Q: The target is an aminotransferase from Dialister.

Target sequence: MTLKSSRHGGDVFSLAPSERNKILDFSININPLGLSPLGRRALLRYWEIETLRYPDVEDRDVTASLSAAYGMDKDTIALGNGATELMYTLLRFLKPEKVLVPAPAFSEYRLSAEAAGADTESFLLDQDHGFSLPLGELERKMVPRSLLYLGHPNNPDGCLLSMEDFKKVMALAEDRESYVVIDESFIDFVEGDVSYRSFVKTYSHLVVIMSLTKFYAVPGLRIGCSFAHPALTEKIKDHLIPWNVNGPAQLYMTCAARDREYIEASRAFCSSERKYFAGKLGELEGLTVYPGCVNFILLKLTGSIRDAADLQKQLLPEGIFIRQCGNYEGLDNSFFRLAVRTREENNRLLKALKEVYHP

Starting binder sequence: METLEERVLLLAWLDGIDVELELISDPEDKKGRKYLLTLEANGFTEEKIISEGISNDELMDVFDSYVYKQYKYAVKESKKN

Predicted starting complex, target first:
Amino acid sequence: MTLKSSRHGGDVFSLAPSERNKILDFSININPLGLSPLGRRALLRYWEIETLRYPDVEDRDVTASLSAAYGMDKDTIALGNGATELMYTLLRFLKPEKVLVPAPAFSEYRLSAEAAGADTESFLLDQDHGFSLPLGELERKMVPRSLLYLGHPNNPDGCLLSMEDFKKVMALAEDRESYVVIDESFIDFVEGDVSYRSFVKTYSHLVVIMSLTKFYAVPGLRIGCSFAHPALTEKIKDHLIPWNVNGPAQLYMTCAARDREYIEASRAFCSSERKYFAGKLGELEGLTVYPGCVNFILLKLTGSIRDAADLQKQLLPEGIFIRQCGNYEGLDNSFFRLAVRTREENNRLLKALKEVYHP
Amino acid sequence: METLEERVLLLAWLDGIDVELELISDPEDKKGRKYLLTLEANGFTEEKIISEGISNDELMDVFDSYVYKQYKYAVKESKKN
């Protein structure tokens, strides 16, 4: 007797859609290697217990795992129902006079500031010089009691904040009695150790926030963390809703953060595959590649196709979806972003792009 | 409570891999049934013989072993031009 894992129309939930006409979505920046085996095993063993009881309101086990994984003292760590909860919570109680938001950037920086009623102003990253930070503009725009958002790496360009610029920003913010919030949600994909989390005891107005769902492949579990000076971390925790992080999310992350083989393979694969994928994209005329250093690549259309909507229409018969970037402040729809996926999936996109340019 | 097929399919779904489960022993020996489990993702295929009575921990060990080997394969392939 033979059982094959096959699916047509909705038979078996664990199998992807039937056969070879699989939808291929390059708009979602999730680790292509999937779940941590240690995290998955913990969920399967204990999901019933973890769903039938209140989660640990103090997040003790997951905090210990994150402390060990990231080399940070437990009293610098707060857990959120996603990184977004931490952003909205910070803005709500800090009540900054003004919020400075990079452009282009993740939309929730501006949205969290506006929800708090803050005077919100953008500053333009210099696209012609690697989306670099406009320190002169920041110096002019930052008033006392401001809050500055930065991405490190930034979405959508994948660029890092240099140590030199970090120190200048922190000195400026200190002079202005202002907070700096650095979003490190993609930092685990970056080669080397370039995080600024270790500086949170040095700079009492520095907060480093990270989503744990991109690298650990669990966007549905809603888990993120902040690193901050212990006094500020205590204030953050005082403003969070009790039981904000569900039991399955705490369980998965407790174990996944200790899965060294998964972490090492994910970092090595994404770094190597990004370089291959960006290199192959760069061989196509009519594209400018902004390779970044993470699991996504920003591109600009410079040839016969100039609008990502037109490119999307031509990719749609292949079931391929891209992230059009016209809704990012500071960009237009000549820009689009691609996730780095598996080699086979990336090659399918490359073949489709070649057909578009060489019919 | 759950059949072997259901347990295999759940793990395959969670790990994002394709599976095939083929009975390879005497169908009349219901307690002694053995299956050929084929695991495939991204061009990496492995086969494993498993028993009808395999425990959940043992089945997860089979999948974990495959998944970690698949990671090594994927890293190796990512370095090719």

A: All structures and outcomes here come from computational predictions, so real binding may differ.

Q: What comes of mutating the binder's leucine 9 to isoleucine? It rests against target Ser5 and Val12 from the first helix.

A: The predicted effect is neutral, so the starting design stays. Ile9 has no stable contact, and binder Leu21 and Leu23 lose their backbone hydrogen bonds to target Leu3 and Met1. Why this costs so little is unclear.

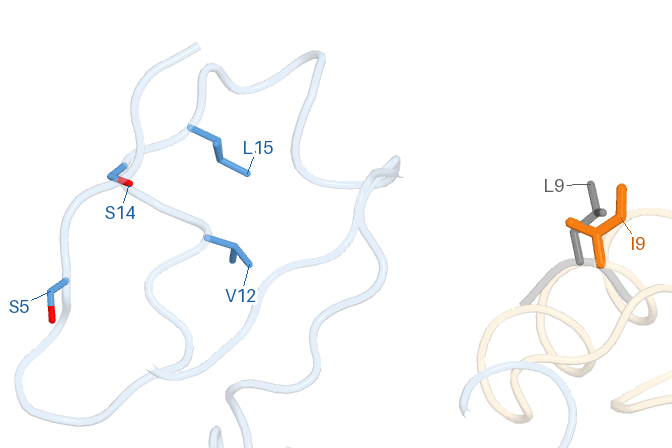
Leucine 9 to isoleucine near target Ser5 and Val12, with the old side chain gray, the new one orange and target residues blue. Here and below, any dashes link polar atoms that lie close in one sampled model; some don't hold up in repeat predictions, and the text doesn't count them.

Q: In the same helix, what about alanine 12 to threonine? The alanine grazes target Ser14.

A: The predicted effect is negative. Thr12 finds no lasting partner, and binder Leu9, Leu11 and Leu14 each lose packing. A β-branched residue may disturb this helix.

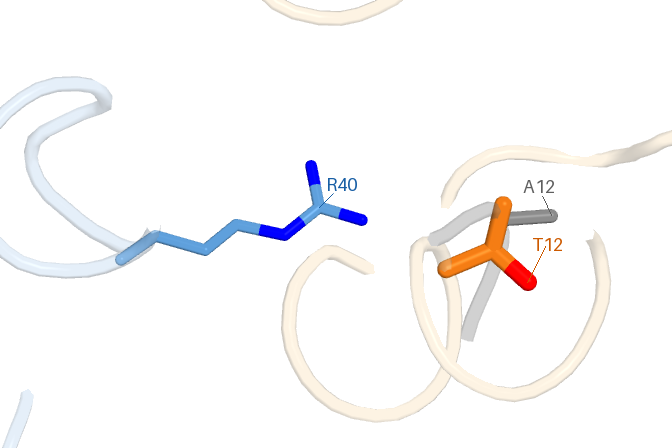
Alanine 12 to threonine, with target Arg40.

Q: And tyrosine 68 to methionine, in the second helix? It lies against target Pro37, Asp259 and Glu261, hydrogen-bonding to Asp259.

A: Here the predicted effect is strongly negative, with no reliable placement of the binder. Methionine lacks both the ring and the hydroxyl, and either could matter.

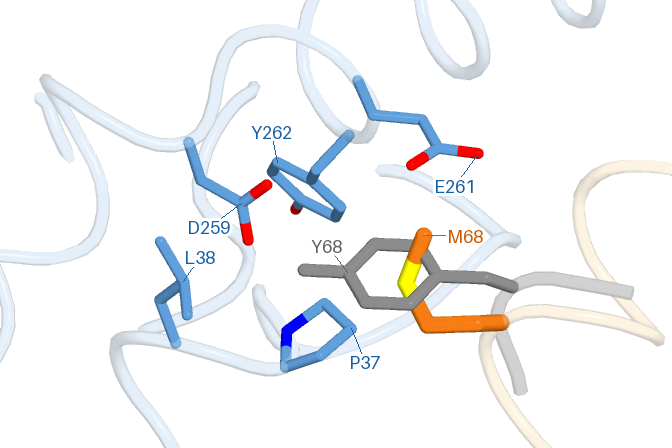
Tyrosine 68 to methionine, with target Pro37, Asp259 and Glu261.

Q: Near that helix's end, Lys79 brushes target Ser272 and Arg343. How does lysine 79 to aspartate fare?

A: The mutation has a large negative predicted effect, leaving the binding mode uncertain. Such light contacts don't explain it, though a negative charge is generally unfavorable at a helix's C-terminal end.

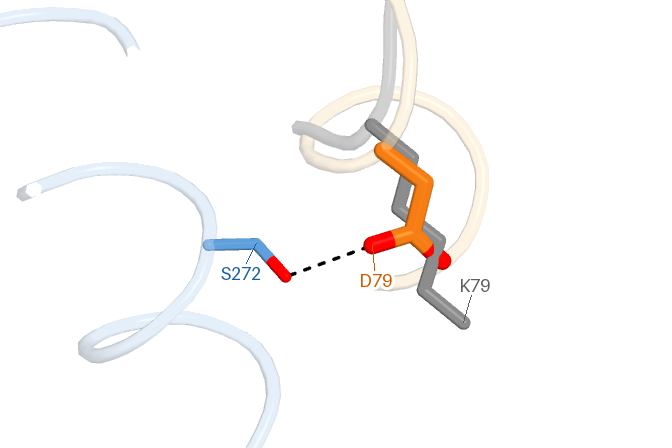
Lysine 79 to aspartate, with target Ser272.

Q: What about glutamate 77 to isoleucine, where the binder's backbone hydrogen-bonds to target Arg343?

A: The prediction is essentially unchanged, and the mutation is not kept. Ile77 retains the bond and adds packing against Arg343. A backbone bond presumably has little need for the glutamate side chain.

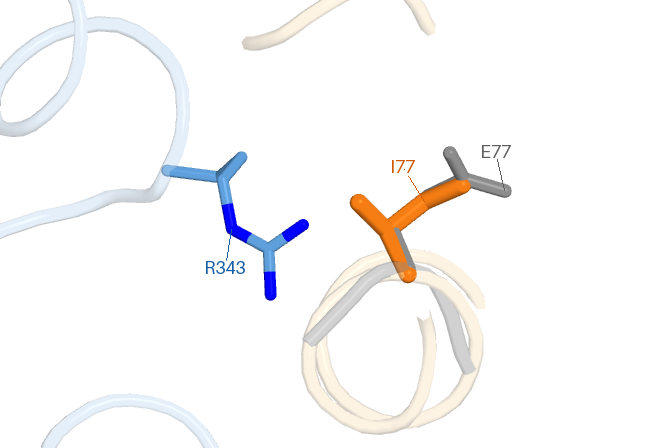
Glutamate 77 to isoleucine, with target Arg343.

Q: One variant combines glutamate 20 to asparagine, leucine 21 to phenylalanine and glutamate 22 to methionine, all in the binder's strand. Both glutamates touch target Thr2, Glu20 forms a salt bridge with target Lys4, and Leu21 pairs backbones with target Leu3.

A: Together their predicted effect is negative. None of the new residues holds a contact, and binder Glu5, Leu9 and Leu11 also lose packing. The pairing with the target's N-terminal strand seems to loosen, though no single mutation can be blamed.

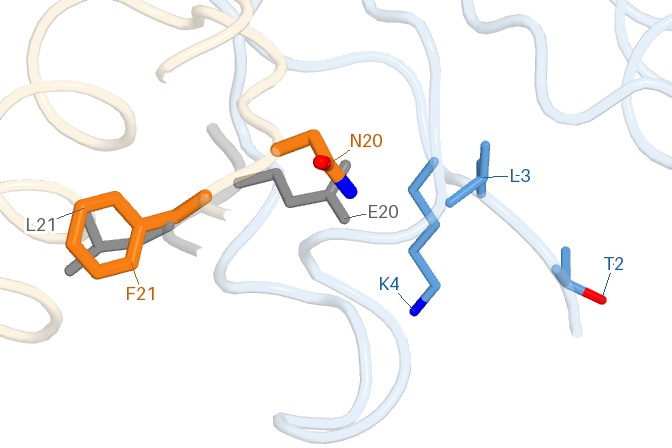
Leucine 21 to phenylalanine and glutamate 20 to asparagine, with target Thr2, Leu3 and Lys4.

Q: What of leucine 11 to glycine, aspartate 64 to serine and tyrosine 71 to phenylalanine together? Leu11 leans on target Arg40, while Asp64 touches Pro37 and forms salt bridges with Arg40 and Arg41. Tyr71 sits among target Leu33, Pro37, Tyr262 and Ala265, hydrogen-bonding to Leu35's backbone.

A: A strongly negative effect is predicted, and no dependable arrangement emerges. Losing the charge facing the arginines could contribute, as could a flexible glycine within a helix, but the causes can't be separated.

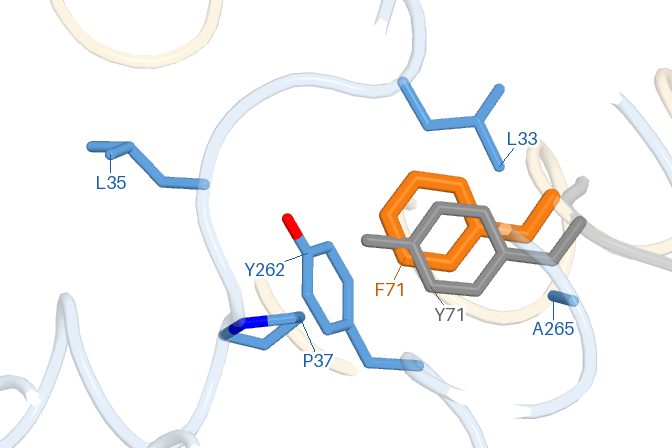
Tyrosine 71 to phenylalanine, with target Leu33, Leu35, Pro37, Tyr262 and Ala265.

Q: Back beside target Ser5 and Val12, what does leucine 9 to tyrosine do?

A: Its predicted effect is negative. Tyr9 makes no consistent contact, binder Glu5 and Leu11 lose packing, and Leu21 loses its backbone bond. Isoleucine also shed contacts but was tolerated, so the larger ring may be the difficulty.

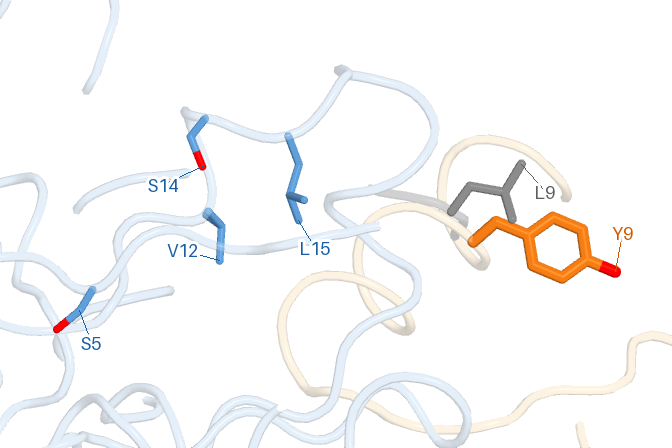
Leucine 9 to tyrosine, with target Ser5 and Val12.

Q: Next come tryptophan 13 to asparagine, aspartate 18 to leucine and aspartate 57 to alanine, together. Respectively, the originals pack against target Ser14, skim Ser5 and form a salt bridge with Arg45.

A: The predicted effect is sharply negative, with the binder's position unresolved. Removing a large ring or a charge pair could each be responsible.

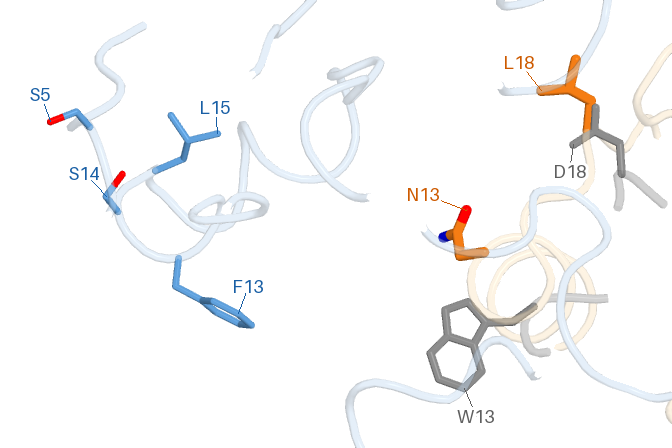
Tryptophan 13 to asparagine and aspartate 18 to leucine, with target Ser5 and Ser14.

Q: And tryptophan 13 to glutamate alone, at that contact with target Ser14?

A: This too is strongly negative in the prediction and yields no trustworthy complex. Both variants with a smaller polar residue here fare poorly, suggesting that the tryptophan's bulk supports the interface or the binder's own fold.

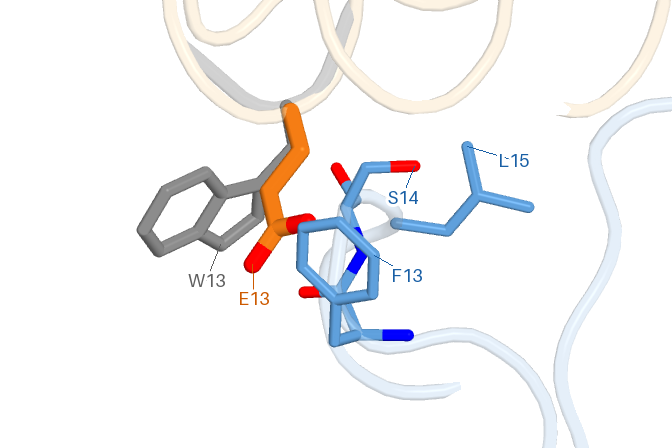
Tryptophan 13 to glutamate, laid onto the earlier design's pose, with target Phe13, Ser14 and Leu15.

Q: Suppose tyrosine 71 to phenylalanine, by target Pro37 and Tyr262, joins glutamate 77 to aspartate and serine 78 to glutamate. Glu77 and Ser78 bond to target Arg343 through their backbones. Ser78 also touches target Phe269, Ser272 and Glu273, hydrogen-bonding to Ser272.

A: The combination has a large negative predicted effect, and the binder has no settled position. Glu78 might crowd the site or repel target Glu273, but its role isn't isolated.

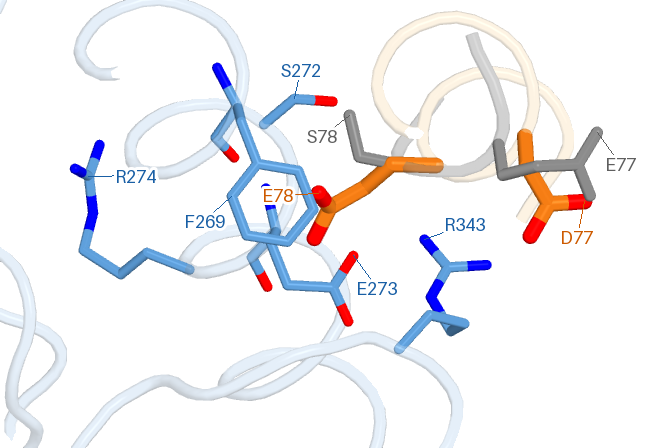
Serine 78 to glutamate and glutamate 77 to aspartate, laid onto the earlier design's pose, with target Phe269, Ser272, Glu273 and Arg343.

Q: Binder Leu10 only just reaches target Leu44. What about leucine 10 to tyrosine?

A: The predicted effect is about neutral, so the starting design remains the best design so far. Tyr10 packs against Leu44 and binder Lys72 gains a salt bridge with target Glu261, but binder Leu11 leaves target Arg40. These changes may cancel.

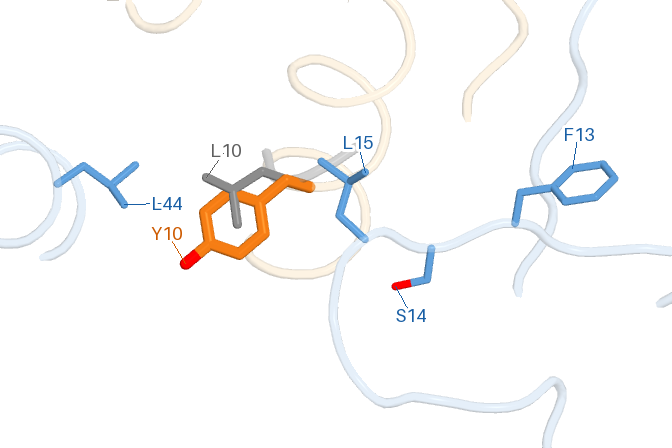
Leucine 10 to tyrosine, with target Leu44.

Q: How about glycine 16 to arginine, in a binder loop with no regular target contact?

A: The predicted effect is positive, making this the best design so far. Arg16 forms a salt bridge with target Glu345, despite the like charge of target Arg341 nearby. The bridge from binder Lys72 to Glu261 reappears, while binder Leu9 loses target Ser5. The long side chain probably helps by reaching surface that glycine cannot.

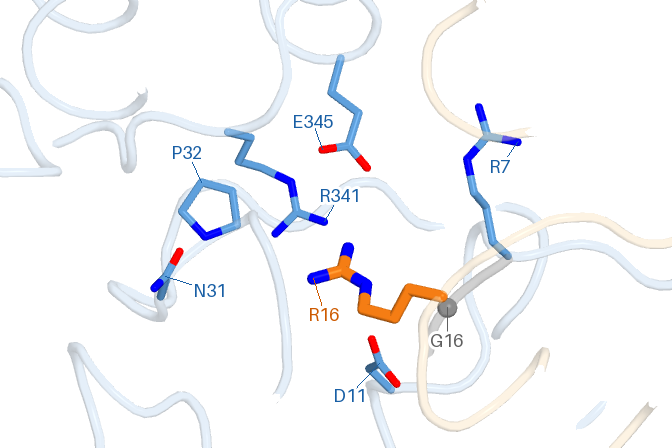
Glycine 16 to arginine, with target Arg7, Arg341 and Glu345.

Q: With Arg16 in place, what follows from glutamate 5 to glutamine, tyrosine 71 to methionine and alanine 74 to methionine? Glu5 touches target Leu3, and Ala74 touches Phe269. Tyr71 packs among target Leu33, Pro37, Tyr262 and Ala265 and bonds to Leu35's backbone.

A: A positive effect is predicted, and all three mutations carry forward into the best design so far. Gln5 adds target Met1, Met71 keeps the packing without the hydrogen bond, and Met74 extends to target Leu33 and Thr342. Flexible methionines may fill this largely nonpolar patch better, though credit belongs to the set. The Tyr71 hydroxyl appears dispensable, at least in this combination.

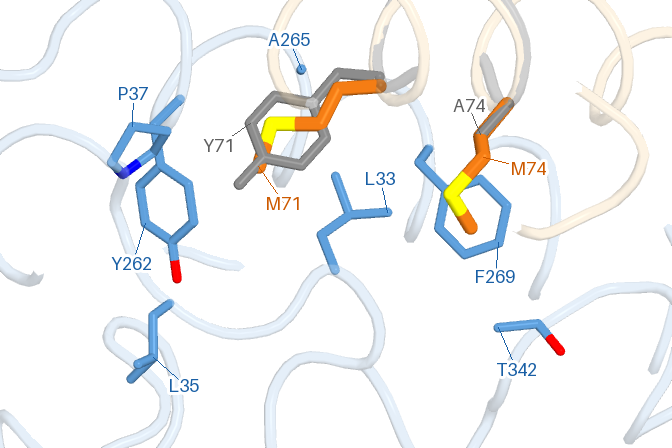
Tyrosine 71 to methionine and alanine 74 to methionine, with target Leu33, Pro37, Tyr262, Phe269 and Thr342.

Q: From there, what about leucine 9 to phenylalanine, leucine 11 to aspartate and serine 78 to glutamine? Leu9 now contacts target Leu3 and Ser5, Leu11 contacts Arg40 and Leu44, and Ser78 meets Phe269, Ser272, Glu273 and Arg343.

A: The predicted effect is heavily negative, with no credible placement. Each position has appeared in an unfavorable variant before, and added bulk at 9 or 78, or lost nonpolar packing at 11, could be responsible.

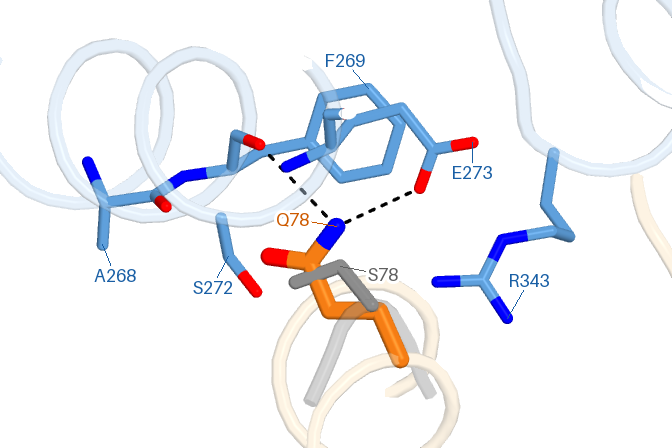
Serine 78 to glutamine, with target Phe269, Ser272, Glu273 and Arg343.

Q: And serine 78 to glycine alone, against those same target residues?

A: For this variant the predicted effect is negative. Gly78 keeps the backbone bond to Arg343 but loses the packing on Phe269, Ser272 and Glu273. Given the glutamate and glutamine variants, a small side chain seems to fit better than none or a long one.

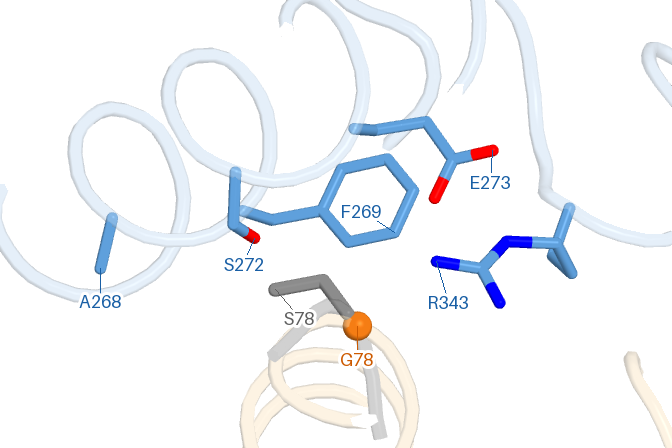
Serine 78 to glycine, with target Phe269, Ser272, Glu273 and Arg343.

Q: Which design is best overall?

A: The one carrying Gln5, Arg16, Met71 and Met74, whose predicted improvement over the start is large and whose modelled interface is confident. In it, Arg16 packs against target Arg7 rather than bridging to Glu345, so that salt bridge may not be what matters.

Final sequence: METLQERVLLLAWLDRIDVELELISDPEDKKGRKYLLTLEANGFTEEKIISEGISNDELMDVFDSYVYKQMKYMVKESKKN

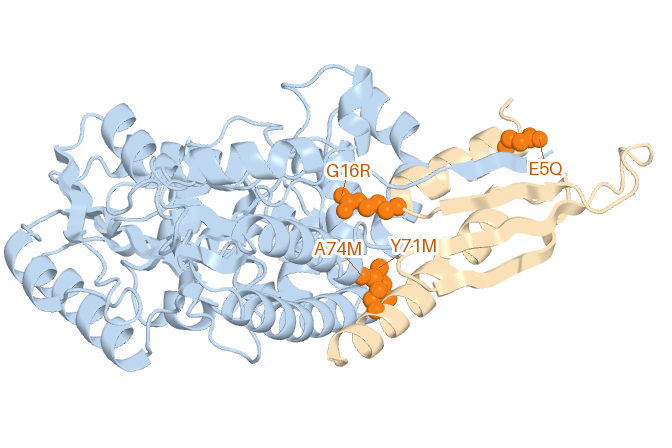
The final complex, with the target pale blue, the binder pale orange and side chains that differ from the start as orange spheres.

Q: What does this target want from a binder?

A: The predictions favor nonpolar side chains at binder positions 71, 74 and 75, covering target Leu33, Pro37, Tyr262, Ala265 and Phe269, with Tyr68 bonding to target Asp259. Binder aspartates 15, 57, 61 and 64 complement target Arg40, Arg41 and Arg45, while binder Leu11, Leu14 and Met60 pack around target Leu44. Binder Val19 and Leu21 pair with the target's N-terminal strand, although many of these contacts are never varied alone.

Elsewhere on the binder, the predictions favor arginine at 16, tryptophan at 13 and a small serine at 78. They disfavor tyrosine at 9, threonine at 12, glutamate at 13, methionine at 68, glycine at 78, aspartate at 79 and replacing residues 20 to 22 together.